# A nanobody on the helical face of an Hpt domain: a residue-by-residue walk-through

The target is an Hpt domain-containing protein from Celeribacter sp., and the binder is a nanobody. Residues are numbered sequentially along each chain.

Target sequence: MINISSLKTLENEIGYEDFMEVATLFLSEMDEALEKLPQIKDAPAMGDTLHFLKGASLNLGLTEFSELCISGEHHAKLGQIDAIDSAKIAEVYTASRHCLTDYLSGIGNTD

Starting nanobody sequence: EVQLVESGGGLVQAGGSLRLSCVASGIISSSSIMAWYRQPPGNERDWVATIVGGRTRSADSVKGRFTVSRDNAKNTLYLQMNSLEPEDTATYYCWDMIDRIWGQGTLVTVSS

Co-folded model of the target and the binder:
Amino acid sequence: MINISSLKTLENEIGYEDFMEVATLFLSEMDEALEKLPQIKDAPAMGDTLHFLKGASLNLGLTEFSELCISGEHHAKLGQIDAIDSAKIAEVYTASRHCLTDYLSGIGNTD
Amino acid sequence: EVQLVESGGGLVQAGGSLRLSCVASGIISSSSIMAWYRQPPGNERDWVATIVGGRTRSADSVKGRFTVSRDNAKNTLYLQMNSLEPEDTATYYCWDMIDRIWGQGTLVTVSS
């Protein structure tokens, strides 16, 4: 569910304290995007939103979720908005988000 | 293909200001997550600031002195640097975190 190597890479680039704040920004923006996702009826807008979610999730190591975003972006690019299961995307995001926040709490505790 | 080009670097006295620009040549996602990094001479790249949507976060070493902004209509990311110190001397890079593309860098030299 989470690629720890990707998270470590970002942490090493930014530093622990700043990494935690940046990860919070990513999650906040992703949360907002997920709230809007079921309401998007325009295929280009859906594609842009899923492109953002894909990139943000890859930076945070959310590989399973990113695969859903990649698939959804592909469908949106073809105008196949009905093929995009936004409920499933939100479900996997919620699980991935929980796993990530648990991991982030753990690295704070090892200080 | 997207290319990022930084500009605005140069020689400045301590206490001075510079504004760096990062212009994307090509079509980028309107949802891009962008960052500024810097590489001091002989050292590794350090994170400076990130913009995610409409929100920003900056490294403690530059907080209050550097401001990140973006003009989506011009595909341009800015770094306003105030109260510059000799320790800010570095090559500054913009980074597209979504498409994972680095700019070529612009040199900032702060003399005491």

The structures and outcomes below are all computed: they are plausible predictions from a structural model that no experiment has checked.

The site is a helical surface of the target with two characters. One part is greasy, with Phe26, Phe52 and Ala56 beneath the nanobody's Ile33 (CDR1), and Leu25 and Phe26 beneath its Val52 (CDR2). The other is acidic: target Glu29 and Glu32 form salt bridges with binder Arg55, while target Glu21 and Val22 lie against binder Arg57. In CDR3, binder Met97 touches target Phe26, Ile98 rests on target His51 and Gly55, and Asp99 hydrogen-bonds to target His51. From the framework, binder Trp47 covers target Ile14 and Asp18.

1. The first design carries two mutations, Ser31 to Phe in CDR1 and Arg55 to Phe in CDR2. The pair is disfavored by the calculation, so the starting nanobody remains the working design. Residue 31 has no steady target contact before or after. Phe55 still touches target Leu25 but loses the hydrogen bond to Ser28 and the salt bridges with Glu29 and Glu32. An uncharged ring probably suits this acidic patch less well, though the two mutations are not separated.

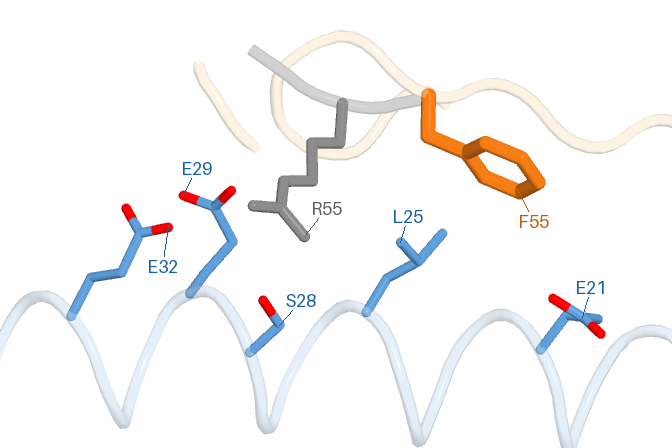
Close-up of Arg55 to Phe, old side chain gray and new one orange, with target residues Glu21, Leu25, Ser28, Glu29 and Glu32 in blue. In every panel, a dashed line is a polar contact in that particular model; a bond that most other predictions lack is treated as absent in the text.

2. The next design changes CDR3 with Asp99 to Glu and Arg100 to Trp. Computed binding goes down sharply, and the working design stays as it was. Asp99 had hydrogen-bonded to target His51, whereas Arg100 had only a marginal contact with Asn59. The model cannot place the new version reliably, so its contacts cannot explain the loss or divide it between the mutations.

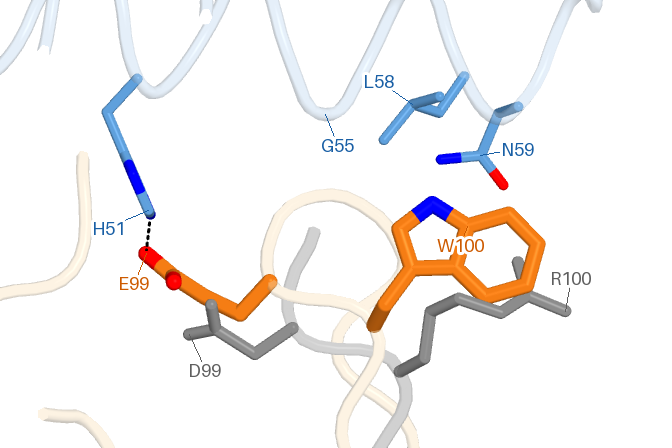
Close-up of Asp99 to Glu and Arg100 to Trp, with target residues His51, Gly55, Leu58 and Asn59.

3. Here a single mutation, Arg55 to Tyr, is made in CDR2. It is predicted to be highly damaging and is not kept. Arg55 supplies the salt bridges to target Glu29 and Glu32, the hydrogen bond to Ser28 and contact with Leu25. No reliable placement emerges for the tyrosine, but its lack of positive charge is a likely part of the problem beside two glutamates.

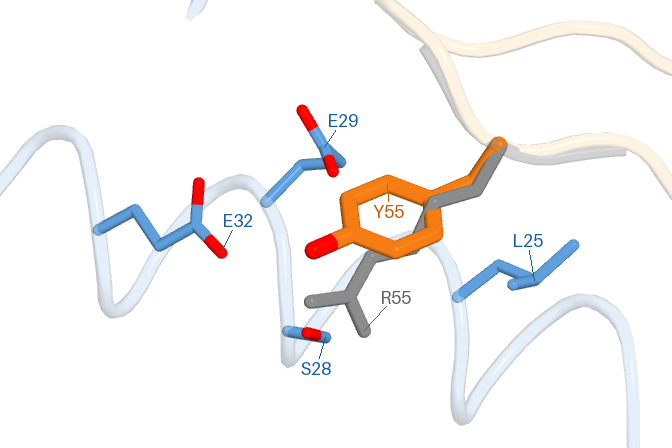
Close-up of Arg55 to Tyr, the variant laid onto the earlier design's pose, with target residues Leu25, Ser28, Glu29 and Glu32.

4. This design pairs Val52 to His in CDR2 with Asp99 to Asn in CDR3. The predicted effect is strongly negative, and the working design is again unchanged. Val52 had rested on target Leu25, Phe26 and Glu29, and Asp99 had bonded to His51. The more polar histidine may suit the greasy contacts poorly, but the model gives no dependable pose, and either mutation could be responsible.

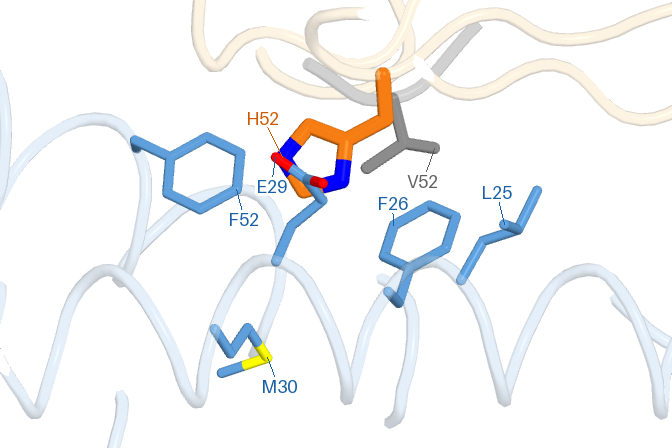
Close-up of Val52 to His, the variant laid onto the earlier design's pose, with target residues Leu25, Phe26, Glu29, Met30 and Phe52.

5. Ser32 to Arg, in CDR1, is tried alone. It is favored by the calculation and becomes part of the working design. Neither the serine nor the arginine shows a steady contact with the target in this comparison, so the contacts leave the gain unexplained.

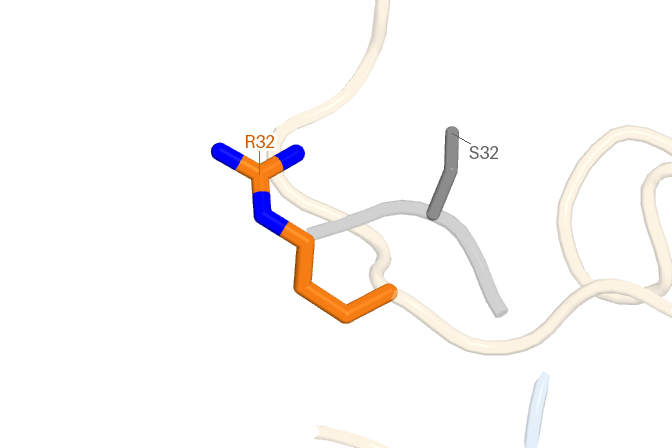
Close-up of Ser32 to Arg, with no target residue close enough to be drawn.

6. Two CDR2 mutations follow, Thr50 to Val and Arg57 to Lys. Together they are predicted to be advantageous, and both are carried forward. Val50 touches target Val22 only lightly, where Thr50 had a fuller contact. Lys57 keeps its hold on Glu21 and Val22, reaches Asp18, and forms salt bridges with Asp18 and Glu21. Those opposite charges may help, but the gain belongs to the pair.

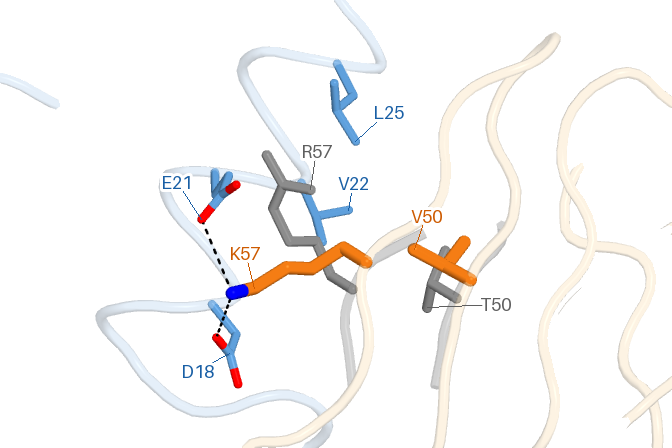
Close-up of Thr50 to Val and Arg57 to Lys, with target residues Asp18, Glu21, Val22 and Leu25.

7. In CDR1, Ser31 to Ile is combined with Ile33 to Leu. Computed binding goes up, and the working design takes on both mutations. Residue 31 still has no steady contact. Leu33 keeps target Phe26 and Phe52 and adds Gly55 and Ala56, a broader greasy contact that plausibly contributes. Elsewhere, the binder's Asp99 loses its hydrogen bond to target His51, so that bond is not essential to the predicted gain.

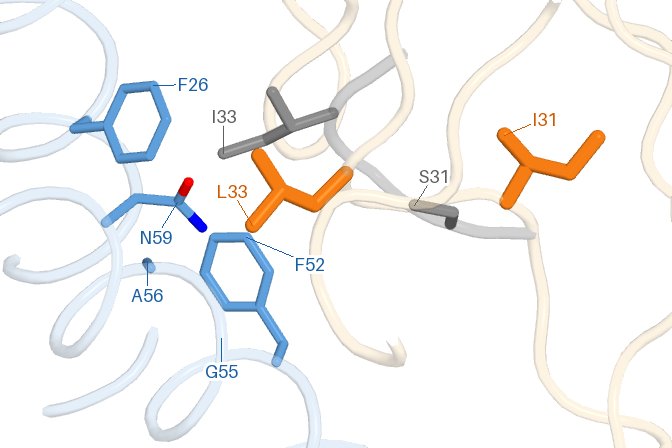
Close-up of Ser31 to Ile and Ile33 to Leu, with target residues Phe26, Phe52, Gly55, Ala56 and Asn59.

8. Leu33 to Tyr in CDR1 now joins Ser58 to Asn in CDR2. The combination is strongly disfavored by the calculation and is set aside. Tyr33 gains a hydrogen bond to target Glu29 but gives up Gly55 and Ala56, and the whole pose shifts. Residue 58 makes the same slight contact with Asp18 as before. Tyrosine's larger size may be what disturbs the fit, although the mutations were not tested apart.

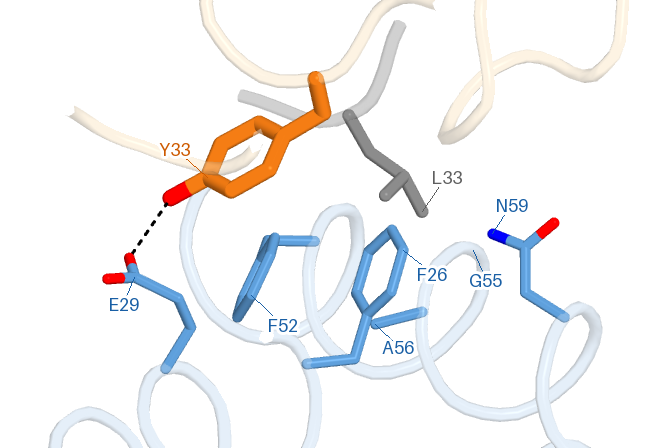
Close-up of Leu33 to Tyr, with target residues Phe26, Glu29, Phe52, Gly55, Ala56 and Asn59.

9. This design trims two side chains, Leu33 to Ala and Lys57 to Ala. The predicted effect is negative, and neither mutation is kept. Ala33 retains only target Phe26, losing Phe52, Gly55 and Ala56. Ala57 loses both salt bridges, while binder Lys63 picks up one with target Glu21. The smaller residue 33 probably leaves the greasy surface less well covered, but the loss cannot be assigned to one mutation.

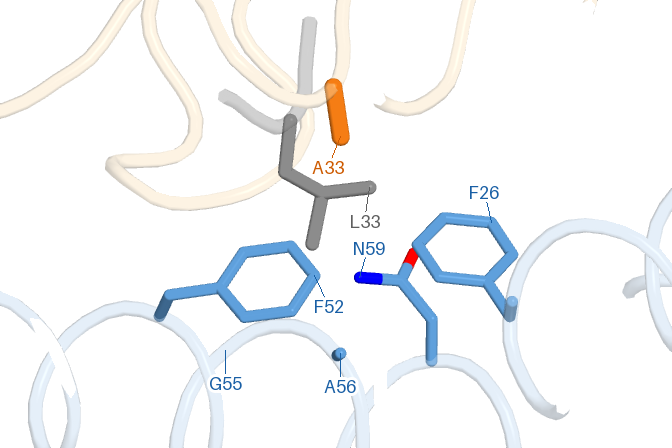
Close-up of Leu33 to Ala, with target residues Phe26, Phe52, Gly55, Ala56 and Asn59.

10. Arg55 to Tyr returns, now on the improved background and with Ala59 to Ser beside it in CDR2. The pair is predicted to be severely damaging, and the working design stands. Tyr55 still touches target Leu25 but has no salt bridge to Glu29 or Glu32. Residue 59 keeps a glancing contact with Asp18. The result agrees with the earlier test of tyrosine alone, and again lost charge is a reasonable inference.

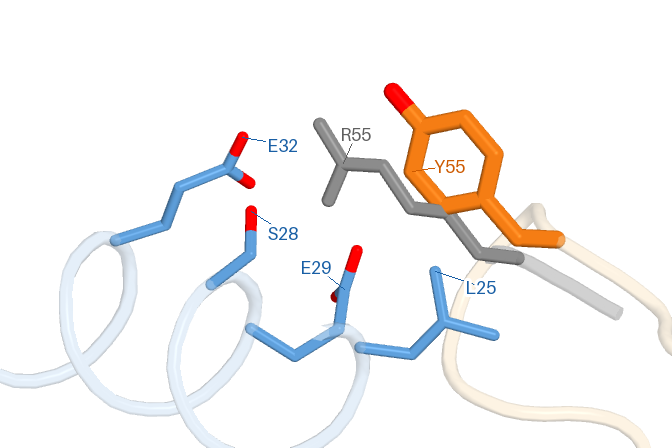
Close-up of Arg55 to Tyr, with target residues Leu25, Ser28, Glu29 and Glu32.

11. Lys57 to Asn is tested by itself in CDR2. It is predicted to be tolerated, with computed binding essentially level, and the working design keeps its lysine. Asn57 still lies against target Glu21 and Val22 but loses the salt bridges with Asp18 and Glu21. Those charge pairs therefore seem to matter less to the prediction than their number suggests.

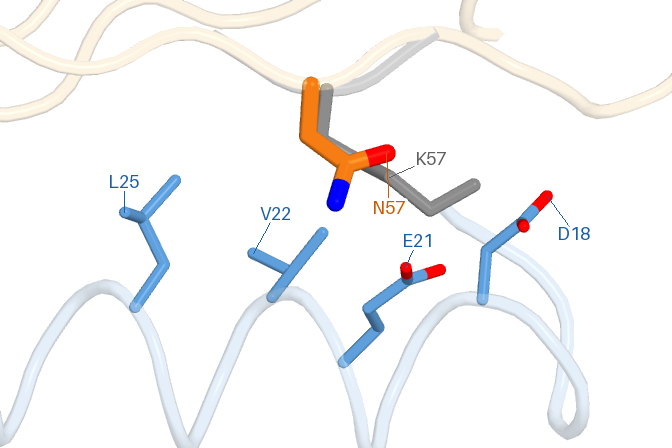
Close-up of Lys57 to Asn, with target residues Asp18, Glu21, Val22 and Leu25.

12. Two neighbors in CDR1 change together, Arg32 to Lys and Leu33 to Pro. Computed binding falls steeply, so neither is adopted. Arg32 had come to rest on target Phe52 in the working design, and Lys32 has no steady contact. Pro33 keeps Phe26 and Phe52 but loses Gly55 and Ala56. Reduced greasy contact at residue 33 may contribute, but the effects of the two mutations are not separated.

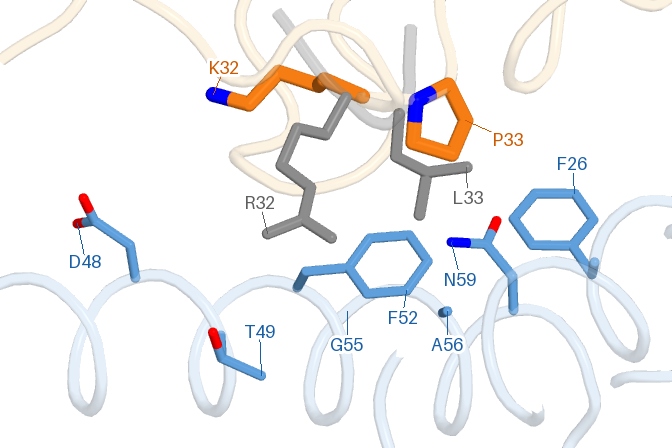
Close-up of Arg32 to Lys and Leu33 to Pro, with target residues Phe26, Asp48, Thr49, Phe52, Gly55, Ala56 and Asn59.

13. Ile98 to Thr, in CDR3, is a lone mutation. The predicted effect is positive, and Thr98 enters the working design. The threonine touches target His51 and Gly55 just as the isoleucine did, while the backbone of binder Ser30 gains a hydrogen bond to target Asp48. A smaller, more polar side chain is evidently compatible with this spot, but the contacts do not firmly explain the improvement.

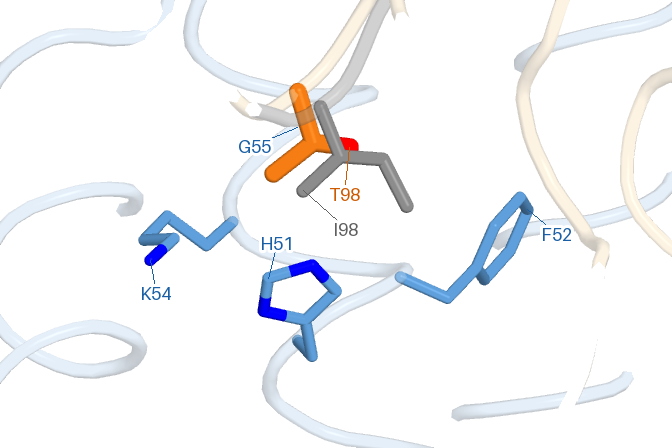
Close-up of Ile98 to Thr, with target residues His51, Phe52, Lys54 and Gly55.

14. In CDR2, Val52 to Asp is paired with Arg55 to Asn. The calculation strongly disfavors this design, and both original residues stay. Val52 had covered target Leu25, Phe26, Glu29 and Phe52, and Arg55 had paired with Glu29 and Glu32. No trustworthy pose is found for the variant. Putting a negative charge near Glu29 while removing a positive one is a likely cause, with the shares unknown.

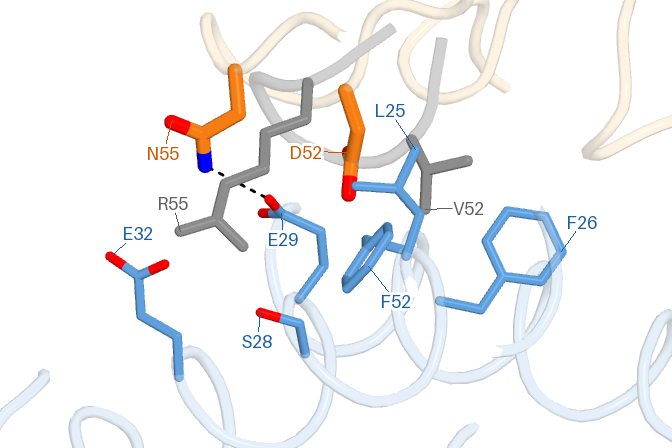
Close-up of Val52 to Asp and Arg55 to Asn, with target residues Leu25, Phe26, Ser28, Glu29, Glu32 and Phe52.

15. Leu33 to Pro is tried again, this time with Thr98 to Gly in CDR3. The predicted effect is heavily negative, and the working design does not move. Pro33 again loses target Gly55 and Ala56, and Gly98, with no side chain to offer, loses His51 and keeps only faint contact with Gly55. The salt bridge between binder Arg32 and target Asp48 also disappears. Lost contact area is a fair inference, shared between the two mutations.

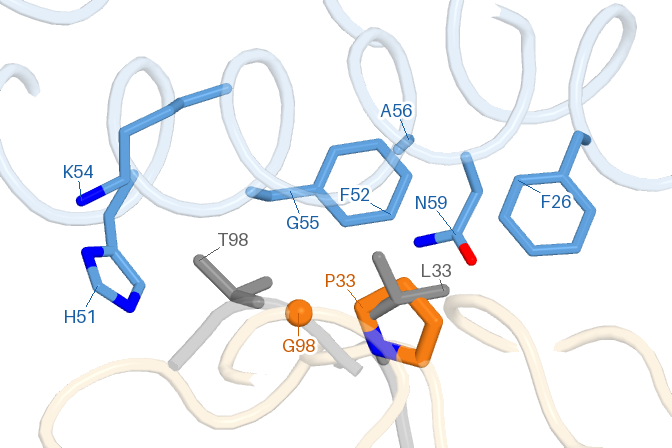
Close-up of Leu33 to Pro and Thr98 to Gly, with target residues Phe26, His51, Phe52, Lys54, Gly55, Ala56 and Asn59.

16. This design joins Arg55 to Asn in CDR2 with Met97 to Ser in CDR3. It is predicted to be very damaging and is dropped. Asn55 keeps target Leu25 and a hydrogen bond to Glu29 but loses both salt bridges. Ser97 keeps its backbone hydrogen bond to Asn59, while the side-chain contact with Phe26 goes. Lost charge and lost greasy contact are both plausible causes.

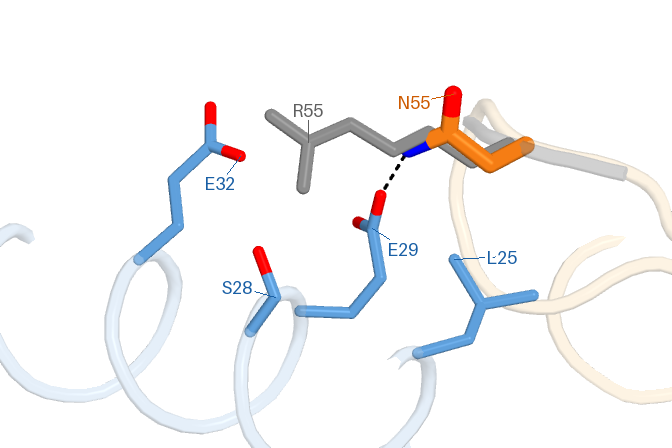
Close-up of Arg55 to Asn, with target residues Leu25, Ser28, Glu29 and Glu32.

17. Ser29 to Ala, in CDR1, is made alone. The calculation sees practically no change, and the working design keeps serine. Both residues rest against target Asp48, so the serine's hydroxyl appears dispensable here.

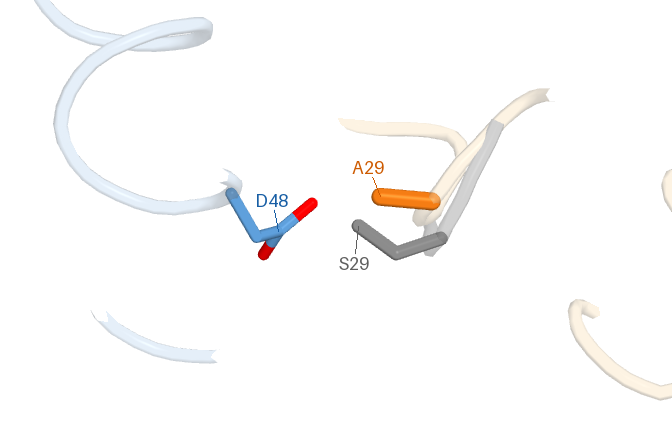
Close-up of Ser29 to Ala, with target residue Asp48.

18. Ser29 to Val in CDR1 is combined with Gly54 to His in CDR2. Computed binding drops sharply, and neither mutation is retained. Val29 loses its contact with target Asp48, as do the hydrogen bonds of Ser30 and the salt bridge of Arg32. His54 preserves the backbone hydrogen bond to Glu29. The bulkier side chains may disturb the fit, but which one matters more is unresolved.

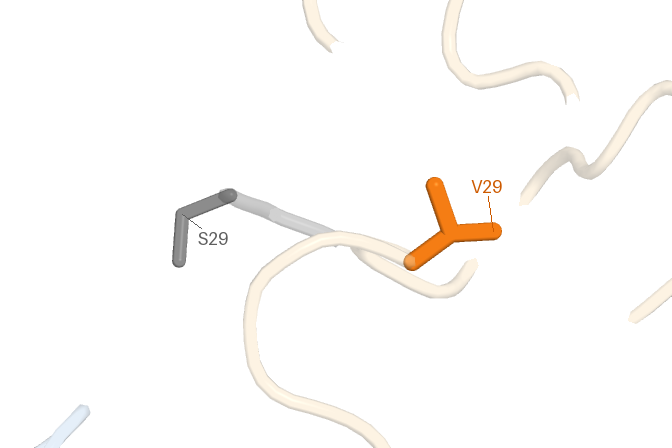
Close-up of Ser29 to Val, the old binder laid onto the new pose, with no target residue close enough to be drawn.

The best design overall is the one reached with Ile98 to Thr. It carries Ser31 to Ile, Ser32 to Arg, Ile33 to Leu, Thr50 to Val, Arg57 to Lys and Ile98 to Thr, and its computed binding is far above that of the starting nanobody.

Final nanobody sequence: EVQLVESGGGLVQAGGSLRLSCVASGIISSIRLMAWYRQPPGNERDWVAVIVGGRTKSADSVKGRFTVSRDNAKNTLYLQMNSLEPEDTATYYCWDMTDRIWGQGTLVTVSS

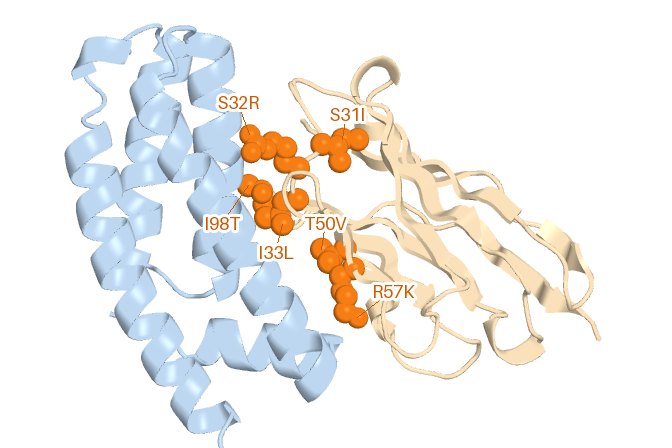
The whole final complex, target pale blue and binder pale orange, with the side chains that differ from the start shown as orange spheres.

What this target wants, as far as the predictions go, is a greasy center flanked by positive charge. At binder residue 33, they favor leucine, which covers target Phe26, Phe52, Gly55 and Ala56; tyrosine, alanine and proline all fare worse, though always alongside another mutation. At residue 52, valine suits the greasy surface around Leu25 and Phe26, and designs with histidine or aspartate there do badly, also in pairs.

Arginine at residue 55 has the clearest support. It faces target Glu29 and Glu32, and every design replacing it with phenylalanine, tyrosine or asparagine loses ground, including tyrosine alone. Positive charge at residue 57 is more optional: lysine arrives in a favorable pair, yet asparagine is tolerated. Arginine at residue 32 is favored, and in the final model it pairs with target Asp48 and touches Phe52.

In CDR3, threonine at residue 98 is preferred to isoleucine, while glycine appears in a damaging pair. Met97 and Asp99 are best left alone, with less certainty, because their replacements were tested only in combination. At residue 29, a small side chain such as serine or alanine is the cautious choice. Above all, the predictions advise against removing the positive charge at residue 55, shrinking or distorting the greasy contact at residue 33, or placing polar or acidic groups at residue 52.